# Minibinder variants against a GCN5-related N-acetyltransferase domain

The target was a GCN5-related N-acetyltransferase 5-like domain-containing protein from Bacillota.

Target sequence: MLISYLFDNLKVEKIILDTNINNTRAQHVYEKLGFKKIATRINSFKNQLGVFQSSIDYELINNDFLI

Starting binder sequence: SIEDLDLSPEDREAVRRALDWLTRVAEELDRRGVEVDESAVTVLMGYLNQALEAGEFPDDEETLEAMVEEAIRRVRAVRAQ

Co-folded model of the target and the binder:
């Protein structure tokens, strides 16, 4: 599993990622994997059509991942 | 394990495929001597995010090689700054 490989084999200390507020599948998955929402960035970037998008930042620290 | 997560069977399978695929990418980076640091992890998580959004995971070796090469390029660009 990627997360356990990163933490246990490669000794990564934390994992940070972001996802679009509209990517609800990814949000659900990250929260079930133990990631913590750390920020919401409203209208922070534009897509290819020039439409503003919002994102959510997640973090998982090595001692906090799902056991 | 993934099996212990409270996810629908469809979401659980999607997560498994994505994580297994990206583990192969991470292993190949390590085997090539590319340090899997914070920047490389960010690239890998970006691929996971895209896969979860699309519900689609690559399964051919040409796509694996392309992802590894792109990850190497991004890591090297960050380190050069």
């Amino acid at each position: 599993m990627l997360i356990s490989y990163l933490f246990d084999n490669l000794k990564v200390e934390k994992i940070i990622l972001d996802t679009n507020i509209n990517n609800t599948r990814a949000q659900h998955v990250y929260e079930k994997l133990g990631f913590k929402k750390i920020a919401t960035r409203i209208n922070s970037f534009k897509n290819q059509l020039g439409v503003f998008q919002s994102s959510i930042d997640y973090e998982l620290i090595n001692n906090d991942f799902l056991i | 394990s993934i099996e212990d997560l409270d996810l629908s069977p469809e979401d659980r399978e999607a997560v498994r495929r994505a994580l297994d695929w990206l583990t192969r990418v991470a292993e190949e980076l390590d085997r090539r001597g590319v340090e899997v640091d914070e920047s490389a992890v960010t690239v890998l998580m970006g691929y996971l995010n895209q896969a979860l959004e699309a519900g689609e995971f690559p399964d051919d070796e040409e796509t694996l090689e392309a992802m590894v090469e792109e990850a190497i390029r991004r890591v090297r660009a960050v380190r050069a700054q």

All structures and outcomes here were predicted computationally, and none was tested by experiment.

## 1. Position 14

The first mutation was A to V at position 14, in the binder's first helix, and the modelled interface improved. Neither side chain made steady contact with the target, although binder L52 newly packed against target R25. Any benefit was probably indirect, and this variant became the parent sequence.

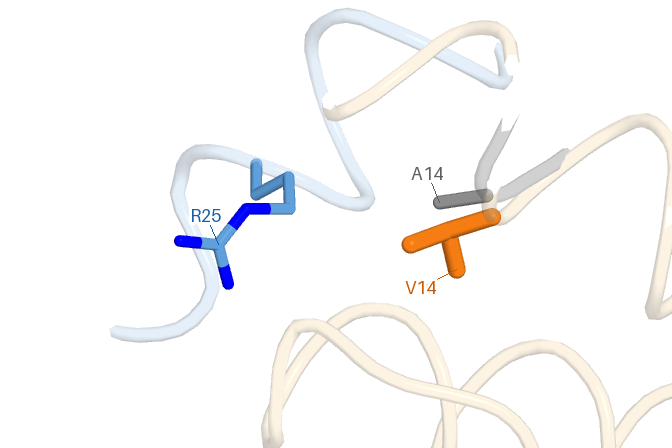
A to V at position 14 with target R25, showing the old side chain in gray, the new one in orange and the target in blue. The close-ups each come from a single predicted structure, whose polar contacts are dashed; a bond that most other predictions lack is treated as absent in the text.

## 2. Position 5

Changing L to V at position 5, in the binder's opening loop, left predicted binding about the same. Valine kept leucine's contacts with target K32 and L33 and added I67. Elsewhere, binder L44 gained target L2 while binder V41 lost target V12. Either hydrophobic residue seemed acceptable, and the parent sequence was kept.

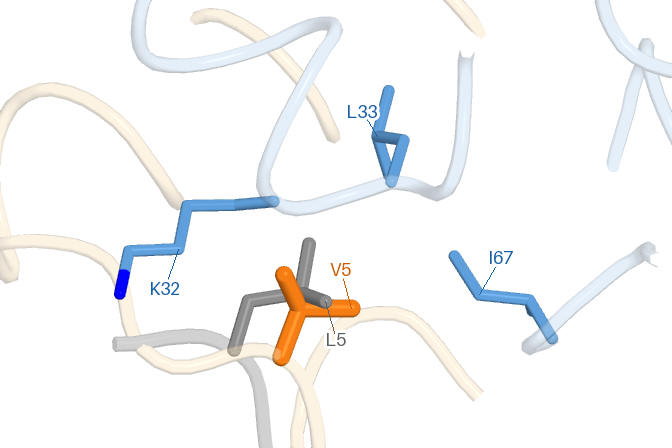
L to V at position 5, with target K32, L33 and I67.

## 3. Positions 27 and 38

This variant combined E to V at position 27 with E to D at position 38, and it was level with the parent sequence by the score. In the first helix, valine lay against target Y5 as glutamate had, suggesting that this contact needed no charge. In the second helix, the shorter aspartate gave up only a faint contact with target I16. Neither mutation was retained.

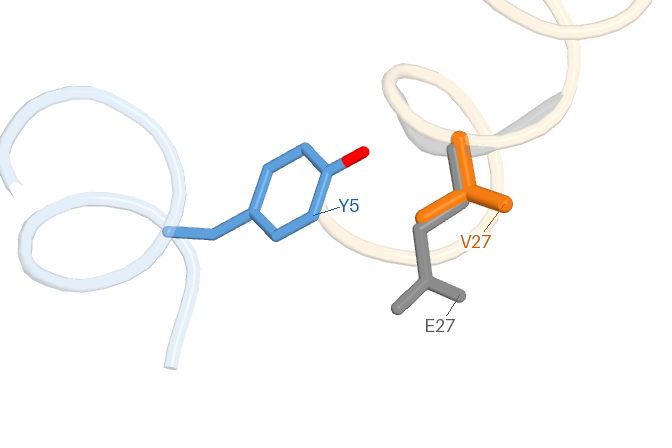
E to V at position 27, with target Y5.

## 4. Positions 6, 27 and 52

With D to H at position 6, E to A at position 27 and L to Q at position 52, predicted binding was far weaker. The binder could not be placed reliably, so no new contacts could be read. In the parent sequence, binder D6 had formed a salt bridge with target K32, and binder E27 had rested on target Y5. Binder L52, in the second helix, had nestled among target R25, A26, V29 and Y30. Polar glutamine plausibly suited that largely nonpolar patch poorly, but losing the salt bridge could also have mattered. The variant was dropped.

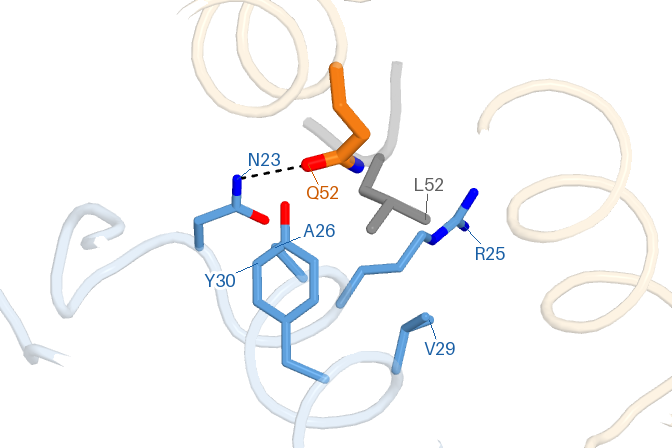
L to Q at position 52, with target N23, R25, A26, V29 and Y30.

## 5. Position 45

The modelled interface deteriorated after a mutation of M to K at position 45, in the second helix. Methionine had covered I15 and L17 on a target strand. Lysine kept L17 and formed a salt bridge with target D18, but lost I15. Binder V41 also lost target V12 and I15, and binder T23 lost target Y5. The new charge pair apparently could not repay the lost hydrophobic packing, so M45 stayed.

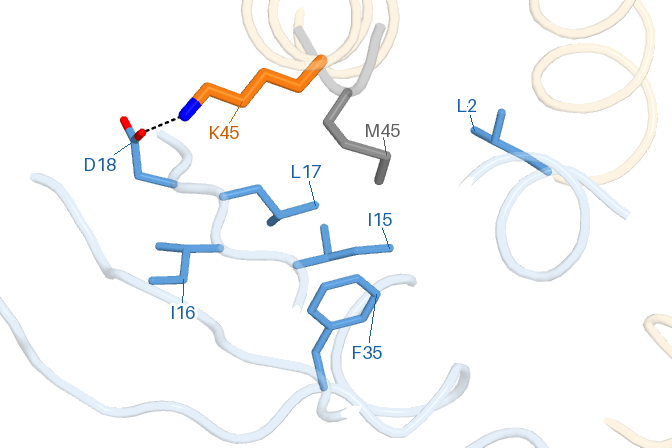
M to K at position 45, with target residues including I15, L17 and D18.

## 6. Position 38

On its own, E to D at position 38 made no appreciable difference to predicted binding. Glutamate had only grazed target I16, and aspartate had no lasting contact, consistent with a position at the interface's edge. The parent sequence stood.

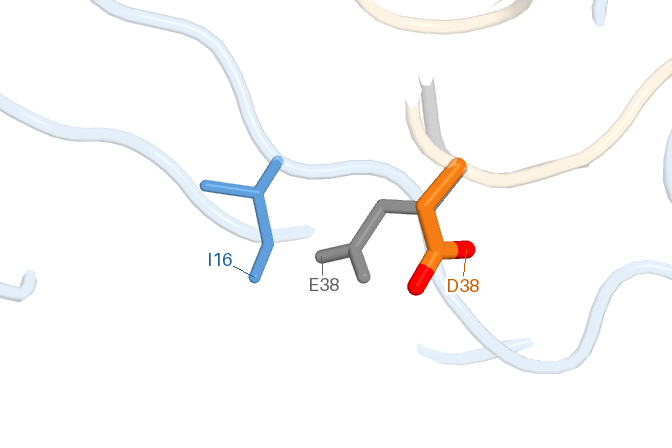
E to D at position 38, with target I16.

## 7. Position 48

Replacing L with I at position 48, in the second helix, gave a variant expected to be a weaker binder. Isoleucine still packed against target Y30, but binder L52 lost that ring and binder V41 lost target V12. Binder N49 gained a hydrogen bond to the backbone of target D18. Isoleucine branches closer to the backbone than leucine, which may have disturbed the helix's fit. L48 was kept.

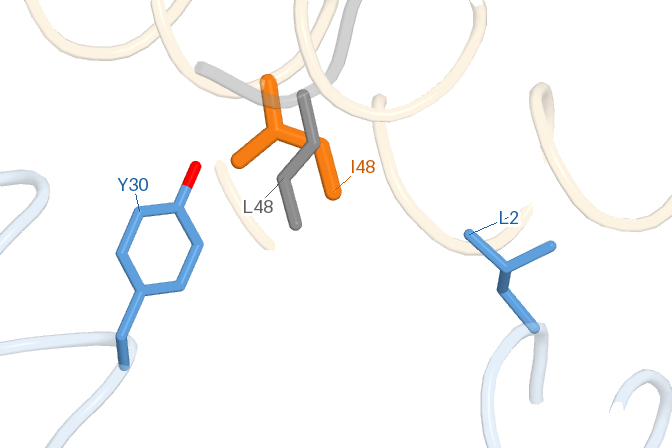
L to I at position 48, with target L2 and Y30.

## 8. Positions 11, 36 and 52

Three mutations came together: D to L at position 11, V to F at position 36 and L to T at position 52. The variant was far inferior by the score and had no dependable bound arrangement. Leucine could not reproduce binder D11's salt bridge with target R25, and phenylalanine added bulk where binder V36 had met target L10. Threonine was smaller and more polar than the leucine that had spanned target A26, V29 and Y30. Any of these could have contributed, and all were discarded.

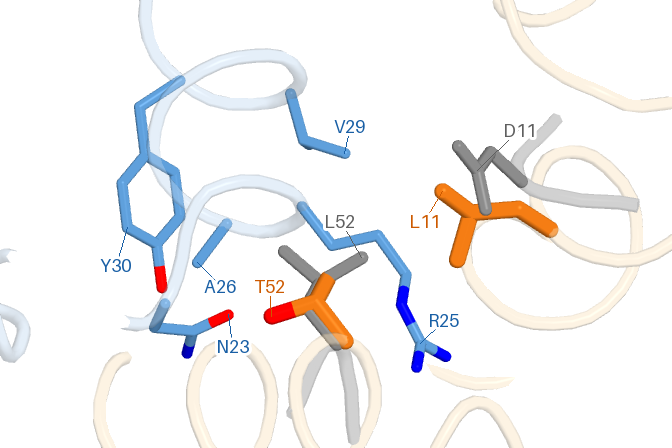
L to T at position 52 and D to L at position 11, with target N23, R25, A26, V29 and Y30.

## 9. Positions 49 and 53

Predicted binding was stronger with N to D at position 49 and E to L at position 53, both in the second helix. Aspartate preserved asparagine's hydrogen bonds to target T19, N23 and Y30 and added packing against Y30. Its carboxylate may have been a better acceptor for this cluster of donors. Leucine still lay against target N23, though position 53 lost its backbone hydrogen bond to target R25. Binder T42 also gained a hydrogen bond to the backbone of target I16. The two mutations could not be credited separately, and both entered the parent sequence.

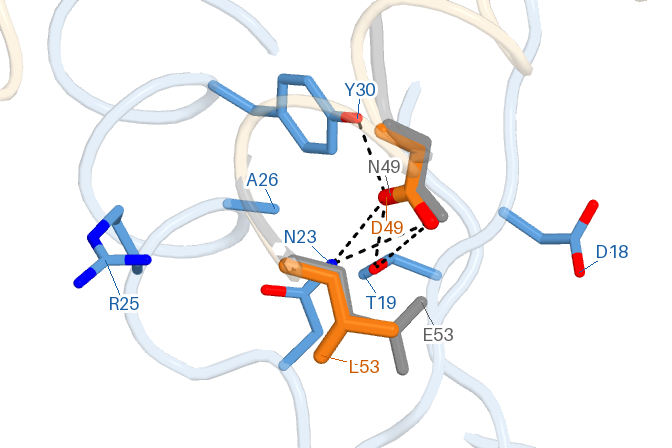
N to D at position 49 and E to L at position 53, with target residues including T19, N23, R25 and Y30.

## 10. Positions 27, 38 and 78

A variant carrying E to Q at position 27, E to R at position 38 and V to L at position 78 was superior by the score. Glutamine kept the contact with target Y5. Arginine only brushed target I16, whereas glutamate had by then rested against target K14. Position 78, in the third helix, made no steady target contact with either residue, and binder T42 lost its recent hydrogen bond. The contacts did not explain the gain, but all three mutations were carried forward.

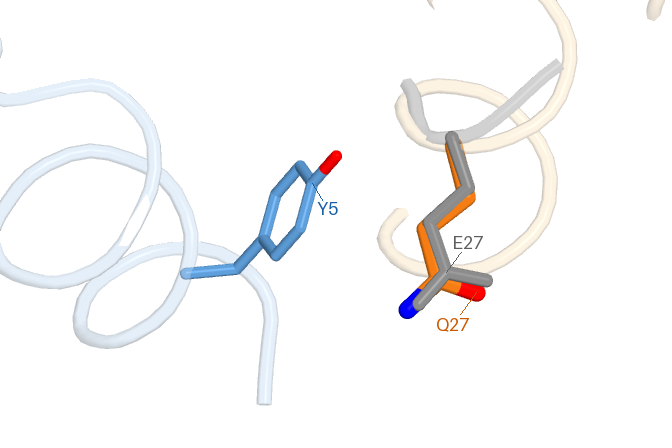
E to Q at position 27, with target Y5.

## 11. Positions 1, 38 and 52

Introducing S to D at position 1, R to E at position 38 and L to Y at position 52 made the modelled interface deteriorate sharply, leaving no credible placement. Binder S1 and R38 had only skimmed target I67 and I16, respectively. That made position 52 the likeliest cause, with tyrosine perhaps too bulky beside target A26, V29 and Y30. Glutamine and threonine there had accompanied similar losses, although none of the three was tried alone. The parent sequence was unchanged.

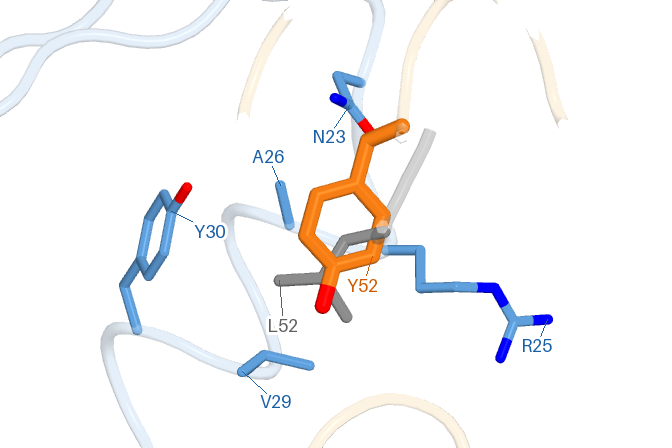
L to Y at position 52, with target N23, R25, A26, V29 and Y30.

## 12. Positions 7, 19 and 22

The mutations L to K at position 7, L to E at position 19 and L to Y at position 22 produced a variant expected to be a much weaker binder. Lysine lost the loop's packing from position 7 onto target V29 and K32. In the first helix, glutamate and tyrosine both still touched target L2, but position 19 lost target M1 and its backbone hydrogen bond with L2. The binder shifted, breaking its D6 salt bridge to target K32 and its T23 hydrogen bond to target L2. Placing charges against nonpolar surfaces was a likely cause, and the leucines were kept.

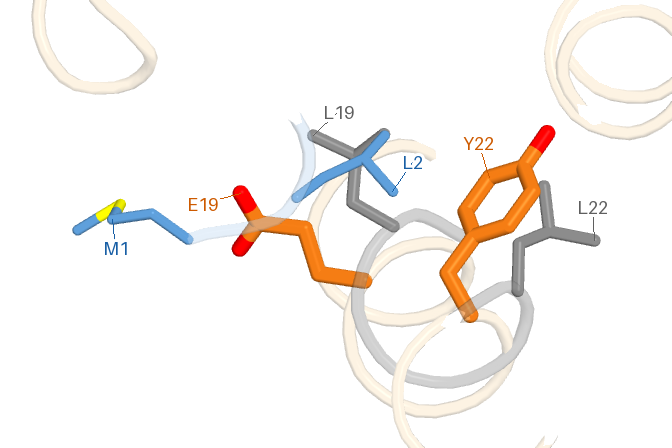
L to E at position 19 and L to Y at position 22, with target M1 and L2.

## 13. Positions 41 and 53

Pairing V to L at position 41 with L to G at position 53 weakened predicted binding. Valine, in the second helix, had touched both target L6 and I15, whereas leucine reached only L6. Glycine made just glancing contact with target N23 and R25, and it generally destabilizes helices. Target L2 also lost its contact with binder L44 and its backbone hydrogen bond with binder L19. Either mutation could have loosened the fit, and neither was adopted.

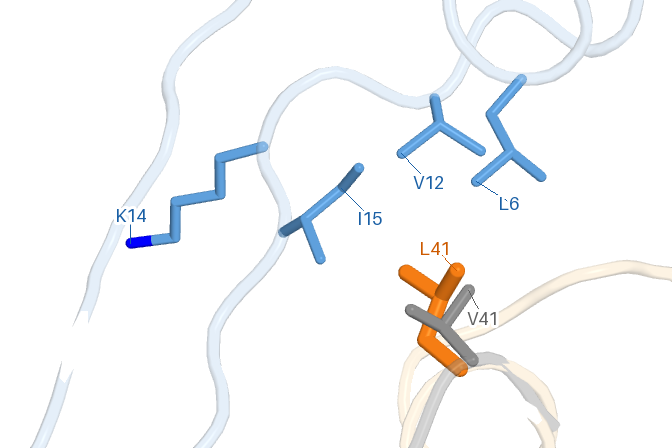
V to L at position 41, with target L6, V12, K14 and I15.

## 14. Positions 36, 50 and 53

The modelled interface was essentially unchanged by V to I at position 36, Q to E at position 50 and L to E at position 53. Isoleucine preserved the loop's contact with target L10, and position 50 stayed clear of the target. Glutamate at position 53 packed against target N23 as leucine had. This hinted that D49 had mattered more than L53 in variant 9, without isolating it. The parent sequence remained.

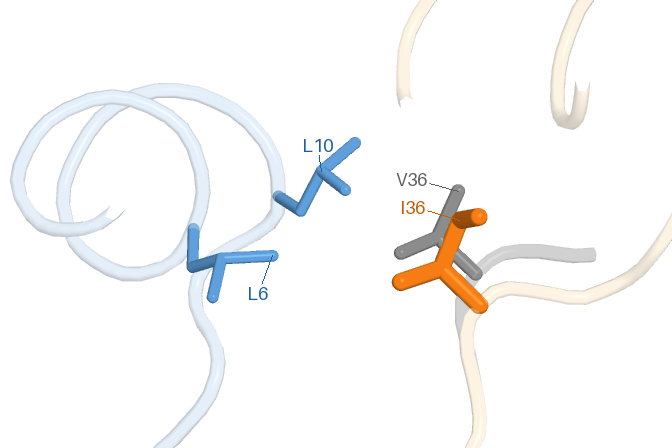
V to I at position 36, with target L6 and L10.

## 15. Positions 19 and 22

With L to F at position 19 and L to M at position 22, the variant was inferior by the score. Phenylalanine reached target I3 and L33 as well as M1 and L2, and methionine kept the contact with L2. However, the hydrogen bonds from binder positions 19 and 23 to the target L2 backbone disappeared. Binder V15 also lost target V29, and binder T23 lost target Y5. The extra bulk may have displaced the first helix, and the variant was set aside.

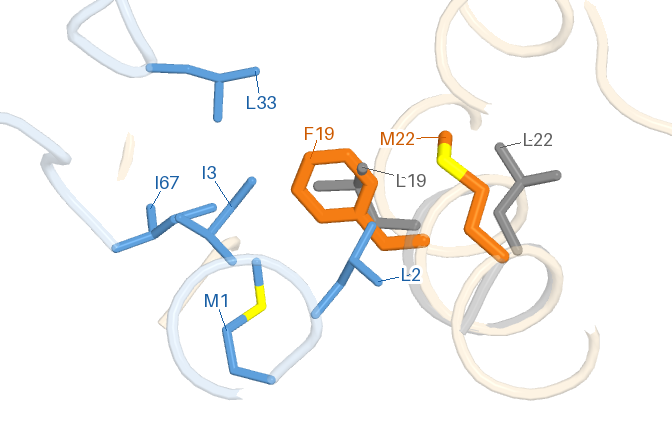
L to F at position 19 and L to M at position 22, with target M1, L2, I3, L33 and I67.

## 16. Positions 23 and 44

Predicted binding became much weaker with T to M at position 23 and L to A at position 44. Methionine packed against target M1, L2 and Y5 but lacked the hydroxyl that had bonded to the L2 backbone. Alanine, in the second helix, no longer reached L2. Binder L19 lost its backbone hydrogen bond too, and binder A26 and Q27 came away from target Y5. Together the mutations appeared to undo the grip on the target's N-terminus, so neither was kept.

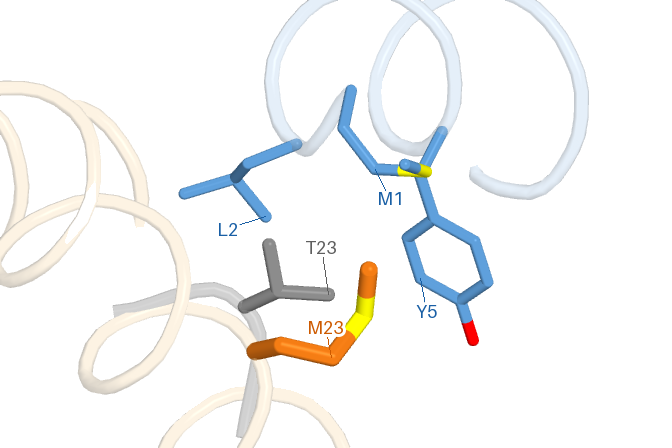
T to M at position 23, with target M1, L2 and Y5.

## 17. Positions 26 and 44

After A to M at position 26 and L to I at position 44, the modelled interface deteriorated. Methionine extended from the first helix to target L6 as well as Y5, but isoleucine lost target L2. The binder's opening loop also rearranged: its L5 traded target L33 for V29 and K32, and its D6 lost the salt bridge to K32. Crowding at position 26 or a poorer fit at position 44 could have been responsible. The parent sequence was retained.

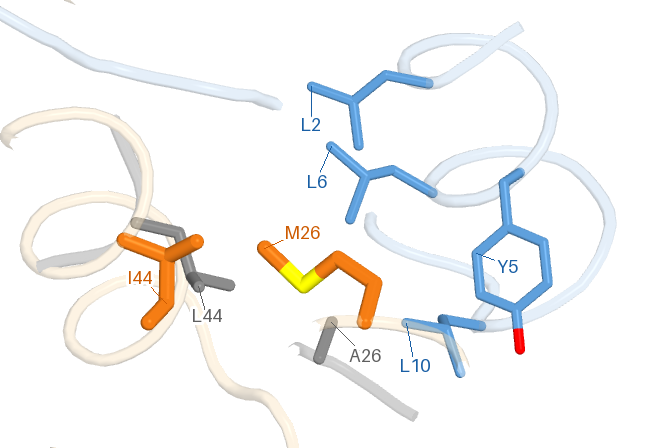
A to M at position 26 and L to I at position 44, with target L2, Y5, L6 and L10.

## The resulting design

The best design was variant 10, which carried V14, Q27, R38, D49, L53 and L78. It was far superior to the starting binder by the score, and its interface was predicted with confidence.

Final binder sequence: SIEDLDLSPEDREVVRRALDWLTRVAQELDRRGVEVDRSAVTVLMGYLDQALLAGEFPDDEETLEAMVEEAIRRVRALRAQ

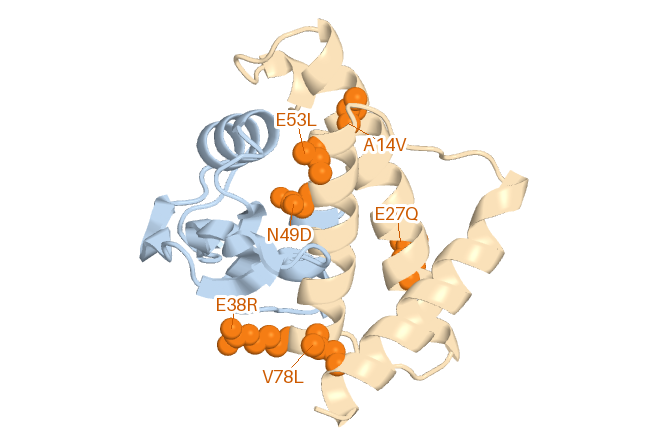
The final complex, with the target in pale blue, the binder in pale orange and side chains differing from the start as orange spheres.

## What the predictions favored

The predictions favored closely fitted aliphatic side chains along two binder helices. Binder L19, L22 and L44 surrounded target L2, binder V41 and M45 covered target L6, I15 and L17, and binder L48 and L52 met target Y30. Binder L52 also joined L7 and V15 against target V29, while the small binder A26 lay against target Y5. Only positions 45 and 48 among these were mutated alone, so the other preferences were less certain.

The favored polar residues had specific partners. These were binder D49 for target T19, N23 and Y30, binder T23 for the target L2 backbone, and binder D6 and D11 for target K32 and R25. Binder positions 5, 27, 38, 50 and 53 tolerated some variation, and position 36 accepted valine or isoleucine.

The predictions argued against charges at positions 7, 19 and 45, isoleucine at 44 or 48, extra bulk at 19, 23, 26 or 41, glycine at 53, and replacing L52. Added contacts tended not to help when the hydrogen bonds to the target L2 backbone or neighboring hydrophobic packing were lost.